# Substitutions in a minibinder against a cell death associated protein

The target is a cell death associated protein from Mesangiospermae.

Target sequence: MSEPVPPHEEFIEGVATRDVTIDENSGLGARIYLPQHEPDRSADHNSNKLPVIIHFHGGGFCISRADWYMYYYIYSRLARSAPAIVVSVYLRLAPEHRLPAAIDDGFSALMWLRALARGDHDSYEPWLSNYGDFNRVFLIGDSSGANLVHHVAARAGEVDLSPVRLAGGIPVHPGFVRSERSKSEMEQPESPFLTLDMVDRFLKLALPKGCSKDHPFTCPMGPGSTASGQPQSATVPALRGGDRLDQGHRDGVL

Starting binder sequence: SKEILMKILRLISKDLLQMQLKVAMEYGEKNGMSEEEMQEIRDEYARRRKEMNKQLDAIEERLN

Folding the sequences together gives this model.
């Protein structure tokens, strides 16, 4: 699931992919997924534009990459089925690049879309510039990437995104396996995906030195978080209760 | 806009759960789990899928 998938600019199973550079100075990049879309009988040119989804991968801020097969499988299917253009960001990873590096990268990707939408001469990407509907931009992220959805959306509320409209955020918390079959099931091998202990270790590596798990980077709704306006955003709540990151007792983050 | 969000949520939730199952099954095979233990994993994930679909339906009604 962690093997990298090379980009392919031809349509394979209805999706093409390419890697692009968002920021030449830092080398920040993304993988773009473009679905093959054919206007059936629509004569409206606006119906040829696709919503844009910015994706932030998981991995506790320390591991995984946008080009992993796991994300290729999921986001090629999303791009095709929505349909939508997906922009999966190659986030900087701890401990080499501690928070807020990954948060800054997520926000830079959103600002890059704004530059494309404004038509800046230095900002052009053929797929997004020609086929993206910047009035329907969404953020999606899983696990630590869901954390970025909250932080990037909060920063977005403090700037002029015009003409980009951030239409929603989808924080997905796959969580940790826990059952009401309590002690005997807790003694079984944990899910090979992630354990609570591994999450705590990743947070220690990702946070600035000396910070606690209560730091706003890990708890976007916590006391230090700037609650900011996307009251009209279609942010979908977590599907299961008990959404505390360090207390994921149920696998119900959907 | 609501239709798009709900479509995205259903697709991502389904695919993530399926990937978790595949990882759990690979882990069980790698570590010599019995056929009964492997079937328990499948049954657990089938139950989670049913719960997930109920939660998704409830969210969709709230977005109505």
């Amino acid at each position: 699931m962690s093997e990298p998938v090379p980009p392919h600019e031809e349509f394979i199973e209805g999706v093409a992919t390419r890697d692009v550079t968002i920021d030449e100075n830092s080398g920040l990049g993304a993988r773009i997924y473009l679905p093959q879309h054919e206007p059936d009988r629509s004569a409206d040119h606006n119906s040829n534009k696709l919503p844009v989804i910015i994706h932030f991968h998981g991995g506790g801020f320390c591991i995984s990459r946008a080009d992993w097969y796991m994300y290729y499988y999921i986001y090629s299917r999303l791009a095709r089925s929505a349909p939508a253009i997906v922009v999966s960001v190659y986030l900087r990873l701890a401990p080499e690049h501690r928070l807020p590096a990954a948060i800054d990268d997520g926000f830079s990707a959103l600002m890059w879309l704004r530059a494309l939408a404004r038509g800046d001469h230095d900002s052009y990407e053929p797929w997004l510039s020609n086929y993206g509907d910047f009035n329907r931009v969404f953020l999606i992220g899983d696990s630590s990437g869901a954390n970025l959805v909250h932080h990037v959306a909060a920063r977005a509320g403090e700037v002029d995104l015009s003409p980009v409209r951030l239409a929603g955020g989808i924080p997905v918390h796959p969580g940790f396996v826990r059952s009401e079959r309590s002690k005997s099931e807790m003694e079984q091998p944990e899910s090979p995906f992630l354990t609570l202990d591994m999450v705590d270790r990743f947070l220690k590596l990702a946070l600035p030195k000396g910070c606690s798990k209560d730091h706003p980077f890990t708890c976007p709704m916590g006391p230090g978080s700037t609650a900011s306006g996307q009251p009209q955003s279609a942010t979908v709540p977590a599907l299961r209760g008990g959404d505390r990151l360090d207390q994921g007792h149920r696998d119900g983050v959907l | 806009s609501k239709e798009i969000l709900m479509k995205i949520l259903r697709l991502i939730s389904k695919d993530l759960l399926q990937m978790q199952l595949k990882v759990a099954m690979e882990y069980g095979e790698k570590n010599g789990m019995s056929e009964e233990e492997m079937q328990e994993i499948r049954d657990e994930y089938a139950r989670r899928r049913k719960e997930m679909n109920k939660q998704l339906d409830a969210i969709e009604e709230r977005l109505n």

All structures and binding effects described here are computational predictions, not measurements.

## 1. Y to W at position 45

Binder Y45, in helix 2, has no stable contact with the target. Its replacement by W is predicted to be harmless but brings no gain. The binder shifts, W45 only grazes target S191, and binder Q55 leaves target L239. The starting sequence remains the working design.

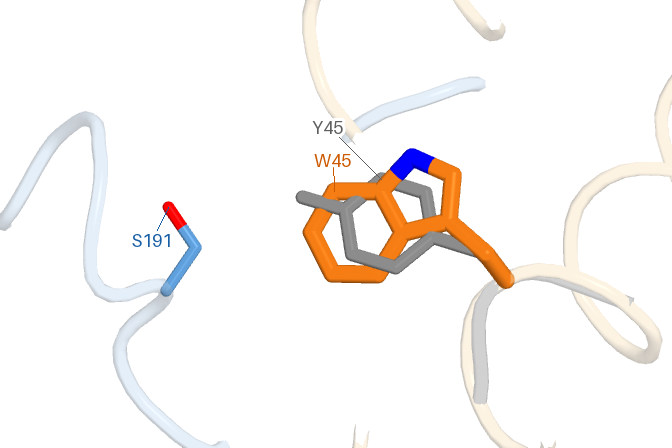
Y to W at position 45 near target S191, with the earlier binder overlaid on the new pose, the old side chain gray, the new one orange and the target blue. These views use one predicted model apiece and draw its polar contacts as dashes; the discussion ignores those that don't recur across predictions.

## 2. K to W at position 7 and E to W at position 51

K7, in binder helix 1, rests against target A82 and hydrogen bonds to the backbone of S81 and A82. E51, in binder helix 2, brushes target R240. The pair is predicted to be harmful and is dropped. The mutant cannot be placed reliably on the target, so neither substitution can be singled out.

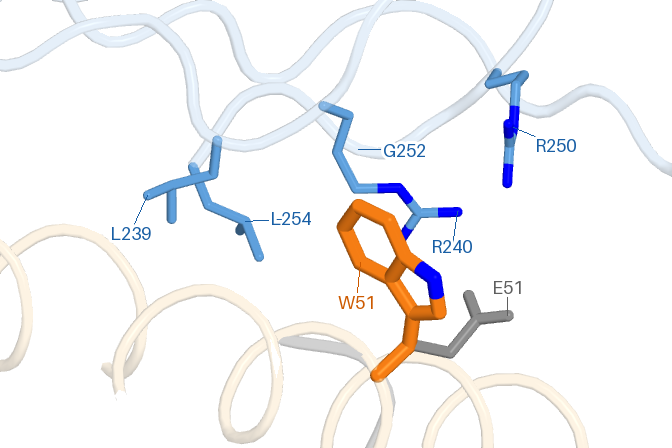
E to W at position 51, overlaid on the earlier pose, with target L239 and R240.

## 3. L to Y at position 5 and E to W at position 51

L5, in binder helix 1, sits against target F138, I170 and V236, while binder E51 skims target R240. This mutant is predicted to be helpful and becomes the working design. In a shifted pose, Y5 retains F138 and I170 and hydrogen bonds to the backbone of target G169. W51 finds no lasting partner, so Y5 is the likelier contributor, although the two are not separated here.

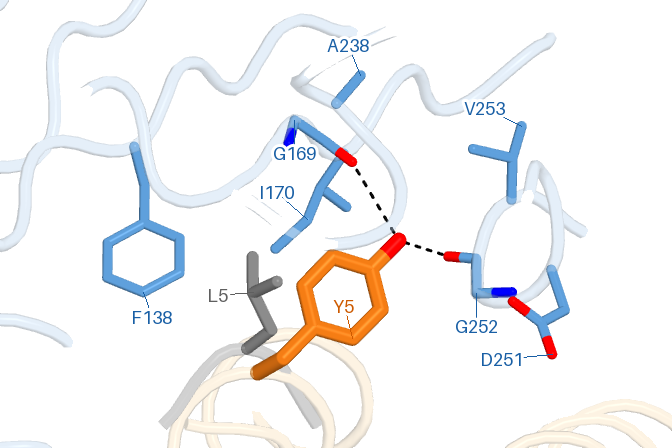
L to Y at position 5, with target F138, G169 and I170.

## 4. L to R at position 63

Binder L63 lies near the end of helix 2 and makes no consistent target contact. R here is predicted to be very harmful, and L63 stays. The mutant has no well-defined binding pose, a result that the contacts do not explain.

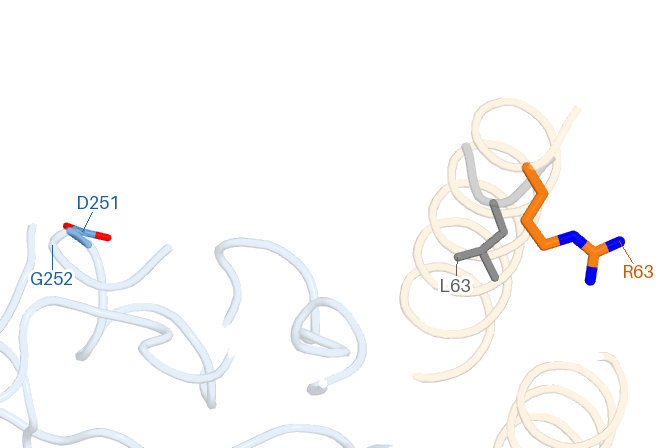
L to R at position 63, with target D251 and G252.

## 5. D to L at position 15 and M to Y at position 33

D15, in binder helix 1, forms a salt bridge with target R77, while M33, in the binder's loop, has no regular partner. Together the substitutions are predicted to be helpful, and both are kept. L15 lies against target I74, R77 and L78, and Y33 remains unengaged. The binder shifts, and its K7 loses the bond to target S81. Added nonpolar packing on this target helix may outweigh the lost salt bridge.

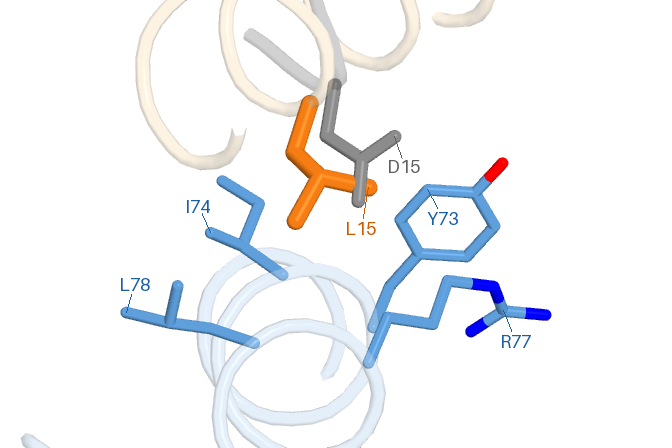
D to L at position 15, with target I74, R77 and L78.

## 6. R to A at position 62

Binder R62, late in helix 2, does not steadily engage the target. Shortening it to A is predicted to be harmless, and the working design is unchanged. A62 also lacks a partner, which suggests that this side chain contributes little to the interface.

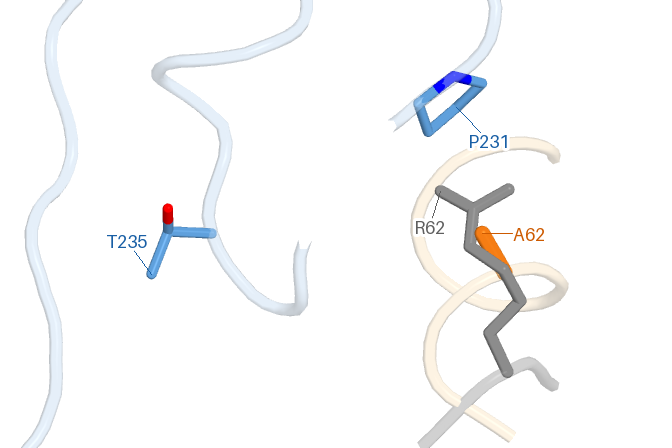
R to A at position 62, with target P231 and T235.

## 7. Y to F at position 5, L to A at position 15 and Q to F at position 18

Binder Y5 contacts target F138, G168, I170 and P237 and bonds to the G169 backbone. Further along helix 1, L15 covers target I74, R77 and L78, and Q18 grazes target Y73. The combination is predicted to be strongly harmful and is discarded. No reliable pose emerges. Losing the Y5 hydroxyl or the bulk of L15 could be responsible, but an effect of F18 cannot be excluded.

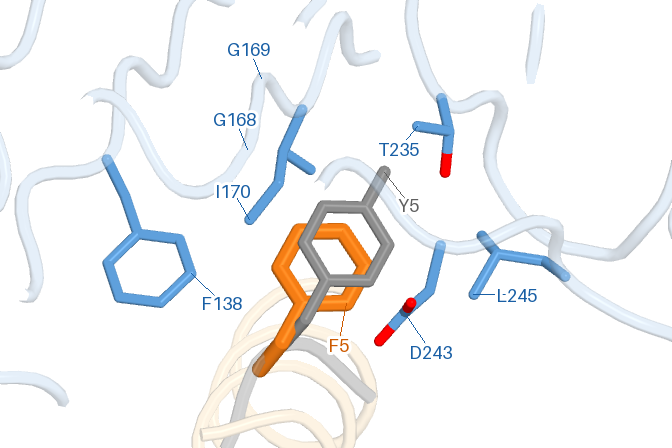
Y to F at position 5, with target F138, G168, G169 and I170.

## 8. K to F at position 7

Binder K7 touches target A82 and hydrogen bonds to its backbone. The substitution is predicted to be very harmful, so K7 is retained. F7 rests on target S81 and A82, but its ring cannot donate a hydrogen bond. As the pose shifts, binder L11 leaves target A82 and binder L15 leaves target L78. The lost bond and the disturbed packing probably both matter.

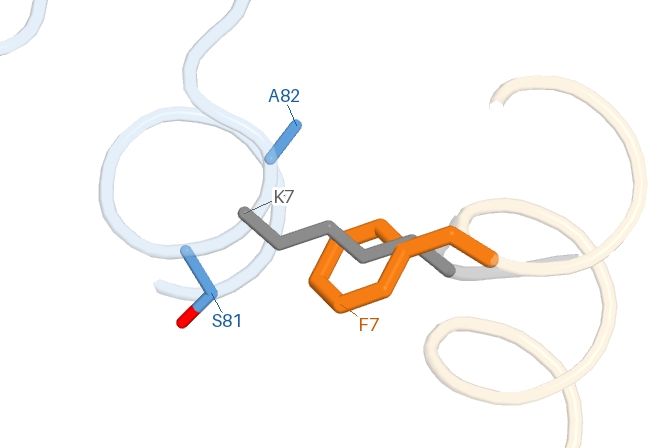
K to F at position 7, with target S81 and A82.

## 9. A to E at position 24 and Y to Q at position 45

Neither A24 in binder helix 1 nor Y45 in helix 2 holds a target contact. Predicted to be severely harmful, this mutant is set aside. Its placement is uncertain, and the contacts offer no explanation. One possibility is that the more polar side chains disturb the binder's own fold.

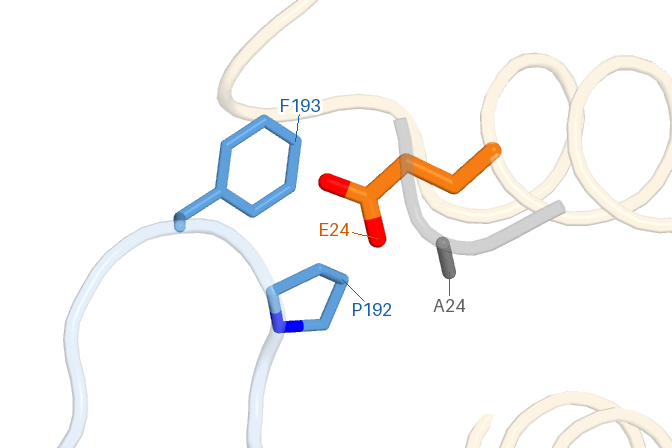
A to E at position 24, overlaid on the earlier pose, with target P192 and F193.

## 10. L to Y at position 16

L16, in binder helix 1, contacts target I74 and V172. Y at this position is predicted to be very helpful and enters the working design. Y16 keeps both partners, reaches target D142 and P174, and hydrogen bonds to target Y75 and D142. With the accompanying shift, binder I4 meets target P51 and binder L9 meets target I170. The site appears to suit a large ring whose hydroxyl can pair with polar groups amid nonpolar ones.

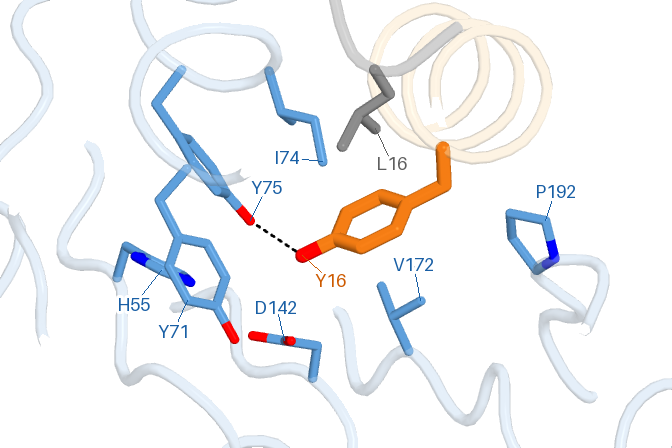
L to Y at position 16, with target I74, Y75, D142 and V172.

## 11. A to V at position 24 and E to V at position 26

In binder helix 1, A24 has no persistent target contact and E26 lightly touches target M1. The double substitution is predicted to be harmful and is not kept. The pose moves, and neither V engages the target. The contacts explain little, though beta-branched side chains generally suit helices poorly.

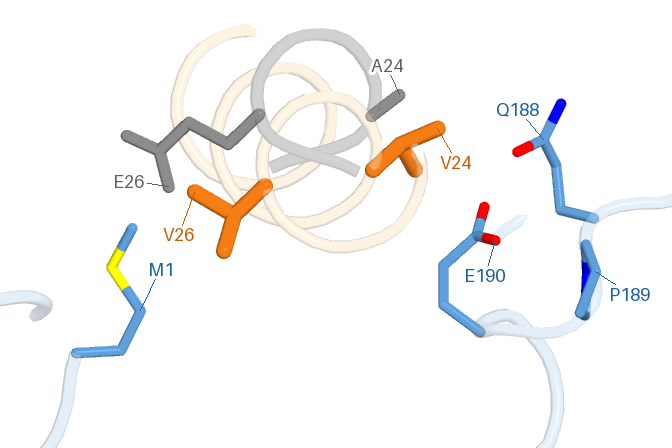
A to V at position 24 and E to V at position 26, with target M1, Q188, P189 and E190.

## 12. R to N at position 48 and W to E at position 51

In binder helix 2, R48 just reaches target P189 and W51 has no stable partner. Changing both is predicted to be harmless, without benefit, so the working design keeps R48 and W51. Neither new residue holds a contact in the shifted pose. The tolerated return to E51 supports Y5 as the main contributor in mutant 3.

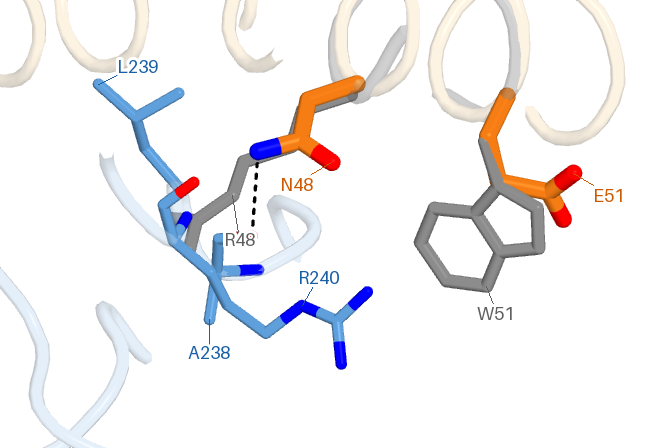
R to N at position 48 and W to E at position 51, with the earlier binder overlaid on the new pose and target A238, L239 and R240.

## 13. L to A at position 15 and Q to D at position 20

Binder L15 lies against target I74, R77 and L78, and Q20, also in helix 1, brushes target P174 and P192. This pair is predicted to be very harmful and is dropped. The binder adopts a different pose, in which A15 retains only I74 and D20 grazes target G175. Reduced packing at position 15 would fit mutant 7 too, but the new charge at position 20 may contribute.

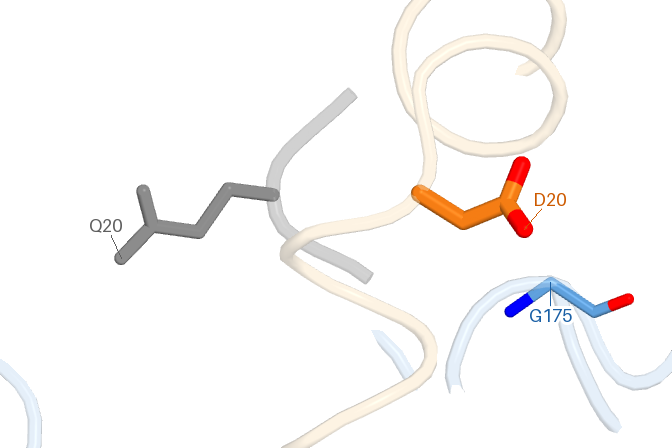
Q to D at position 20 near target G175, with the earlier binder overlaid on the new pose.

## 14. I to L at position 4, I to A at position 12 and M to F at position 19

Along binder helix 1, I4 contacts target P51 and F138, I12 contacts target Y75 and I140, and M19 contacts target M1, M70, Y73 and I74. The mutant is predicted to be helpful, and all three substitutions carry forward. L4 keeps the same partners, A12 makes only glancing contacts, and F19 adds target Y69. The pose shifts, bringing binder Y16 against target M70 and Y75. A larger ring at 19 and a smaller residue at 12 may seat the helix better, but their individual effects are unresolved.

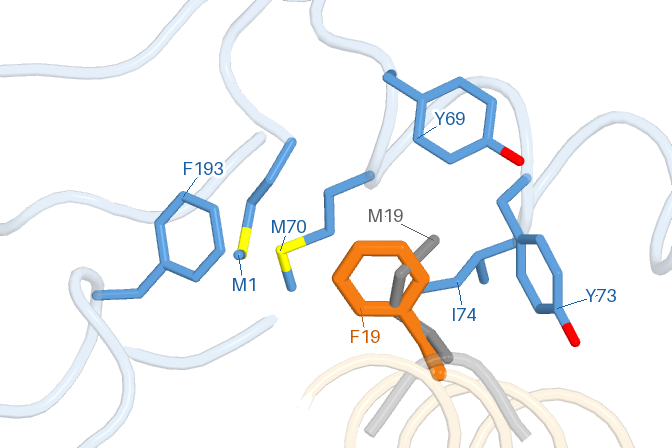
M to F at position 19, with target M1, Y69, M70, Y73 and I74.

## 15. Y to W at position 16 and E to D at position 37

Binder Y16 sits among target M70, I74, V172 and P174 and hydrogen bonds to Y75 and D142. E37, in binder helix 2, lacks a regular contact. The substitutions are predicted to be harmless overall but offer no advantage and are not adopted. W16 loses the hydrogen bonds and gains target Y71 and F193, while D37 stays unengaged. Broader aromatic packing may compensate for the missing bonds.

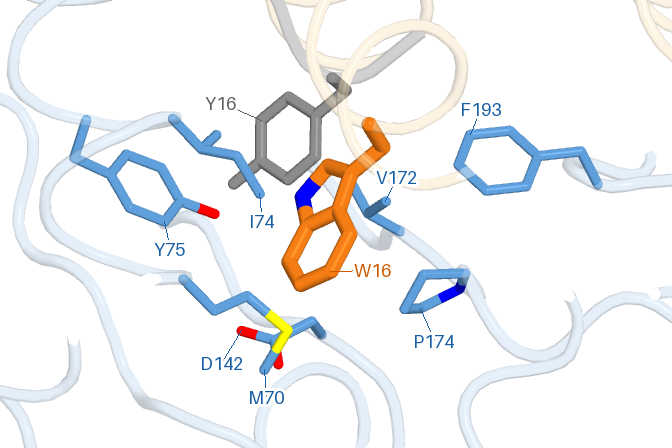
Y to W at position 16, with target M70, I74, Y75, D142 and F193.

## 16. K to H at position 7 and L to D at position 15

Binder K7 bonds to the backbone of target A82, and binder L15 contacts target I74, R77 and L78. Because this mutant is predicted to be harmful, the working design stands. H7 preserves the backbone bond, whereas D15 loses L78 and forms no salt bridge with R77. Binder R48 and M52 also lose their contacts with target V177 and F176, respectively. Placing a charge against a largely nonpolar patch is the likelier cause, although H7 may share in the effect.

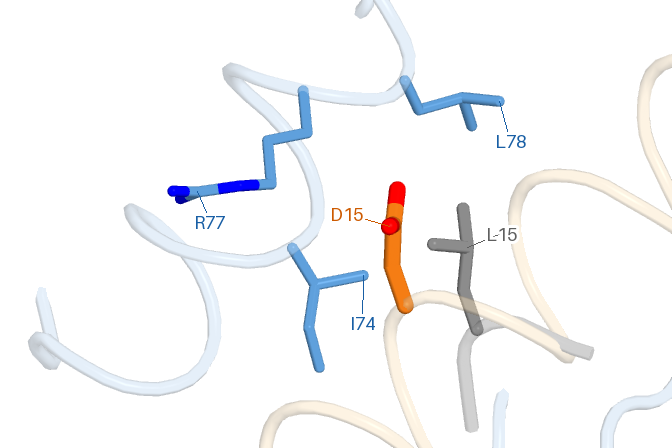
L to D at position 15, with target I74, R77 and L78.

## Final design and target preferences

Mutant 14 ranks best overall. It is predicted to be far better than the starting design, and its interface is modelled with confidence. It differs from the start in carrying L4, Y5, A12, L15, Y16, F19, Y33 and W51.

Final binder sequence: SKELYMKILRLASKLYLQFQLKVAMEYGEKNGYSEEEMQEIRDEYARRRKWMNKQLDAIEERLN

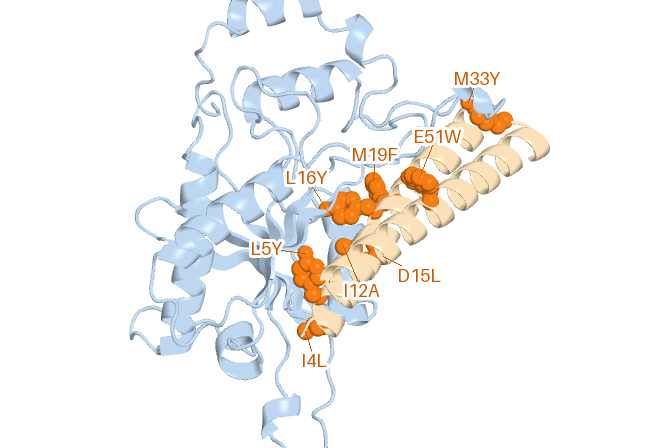
The final complex, with the target pale blue, the binder pale orange and the side chains that differ from the start as orange spheres.

The predictions favor an interface carried by a mostly nonpolar face of binder helix 1. Near its start, aliphatic residues at positions 4, 8 and 9 cover target P51, I53, F138 and I170, and Y at position 5 combines packing with a bond to the target G169 backbone. Position 7 appears to need a hydrogen bond donor, such as K, for the backbone of target A82.

Further along, the favored design places L at positions 11 and 15 against the target helix spanning I74 to A82. Position 16 prefers a large aromatic residue, either Y bonding to target Y75 and D142 or, comparably, W. F at position 19 fits against target Y69, M70, Y73 and I74, in a design with a small residue at position 12. Helix 2 plays a supporting role, with R48, W51 and M52 meeting target F176 and V177.

The predictions argue against F at position 7 and, on evidence from combined substitutions only, against W at position 7, A or D at position 15 and larger residues at position 24. They also disfavor R at position 63, so a residue without a target contact should not be assumed free to change.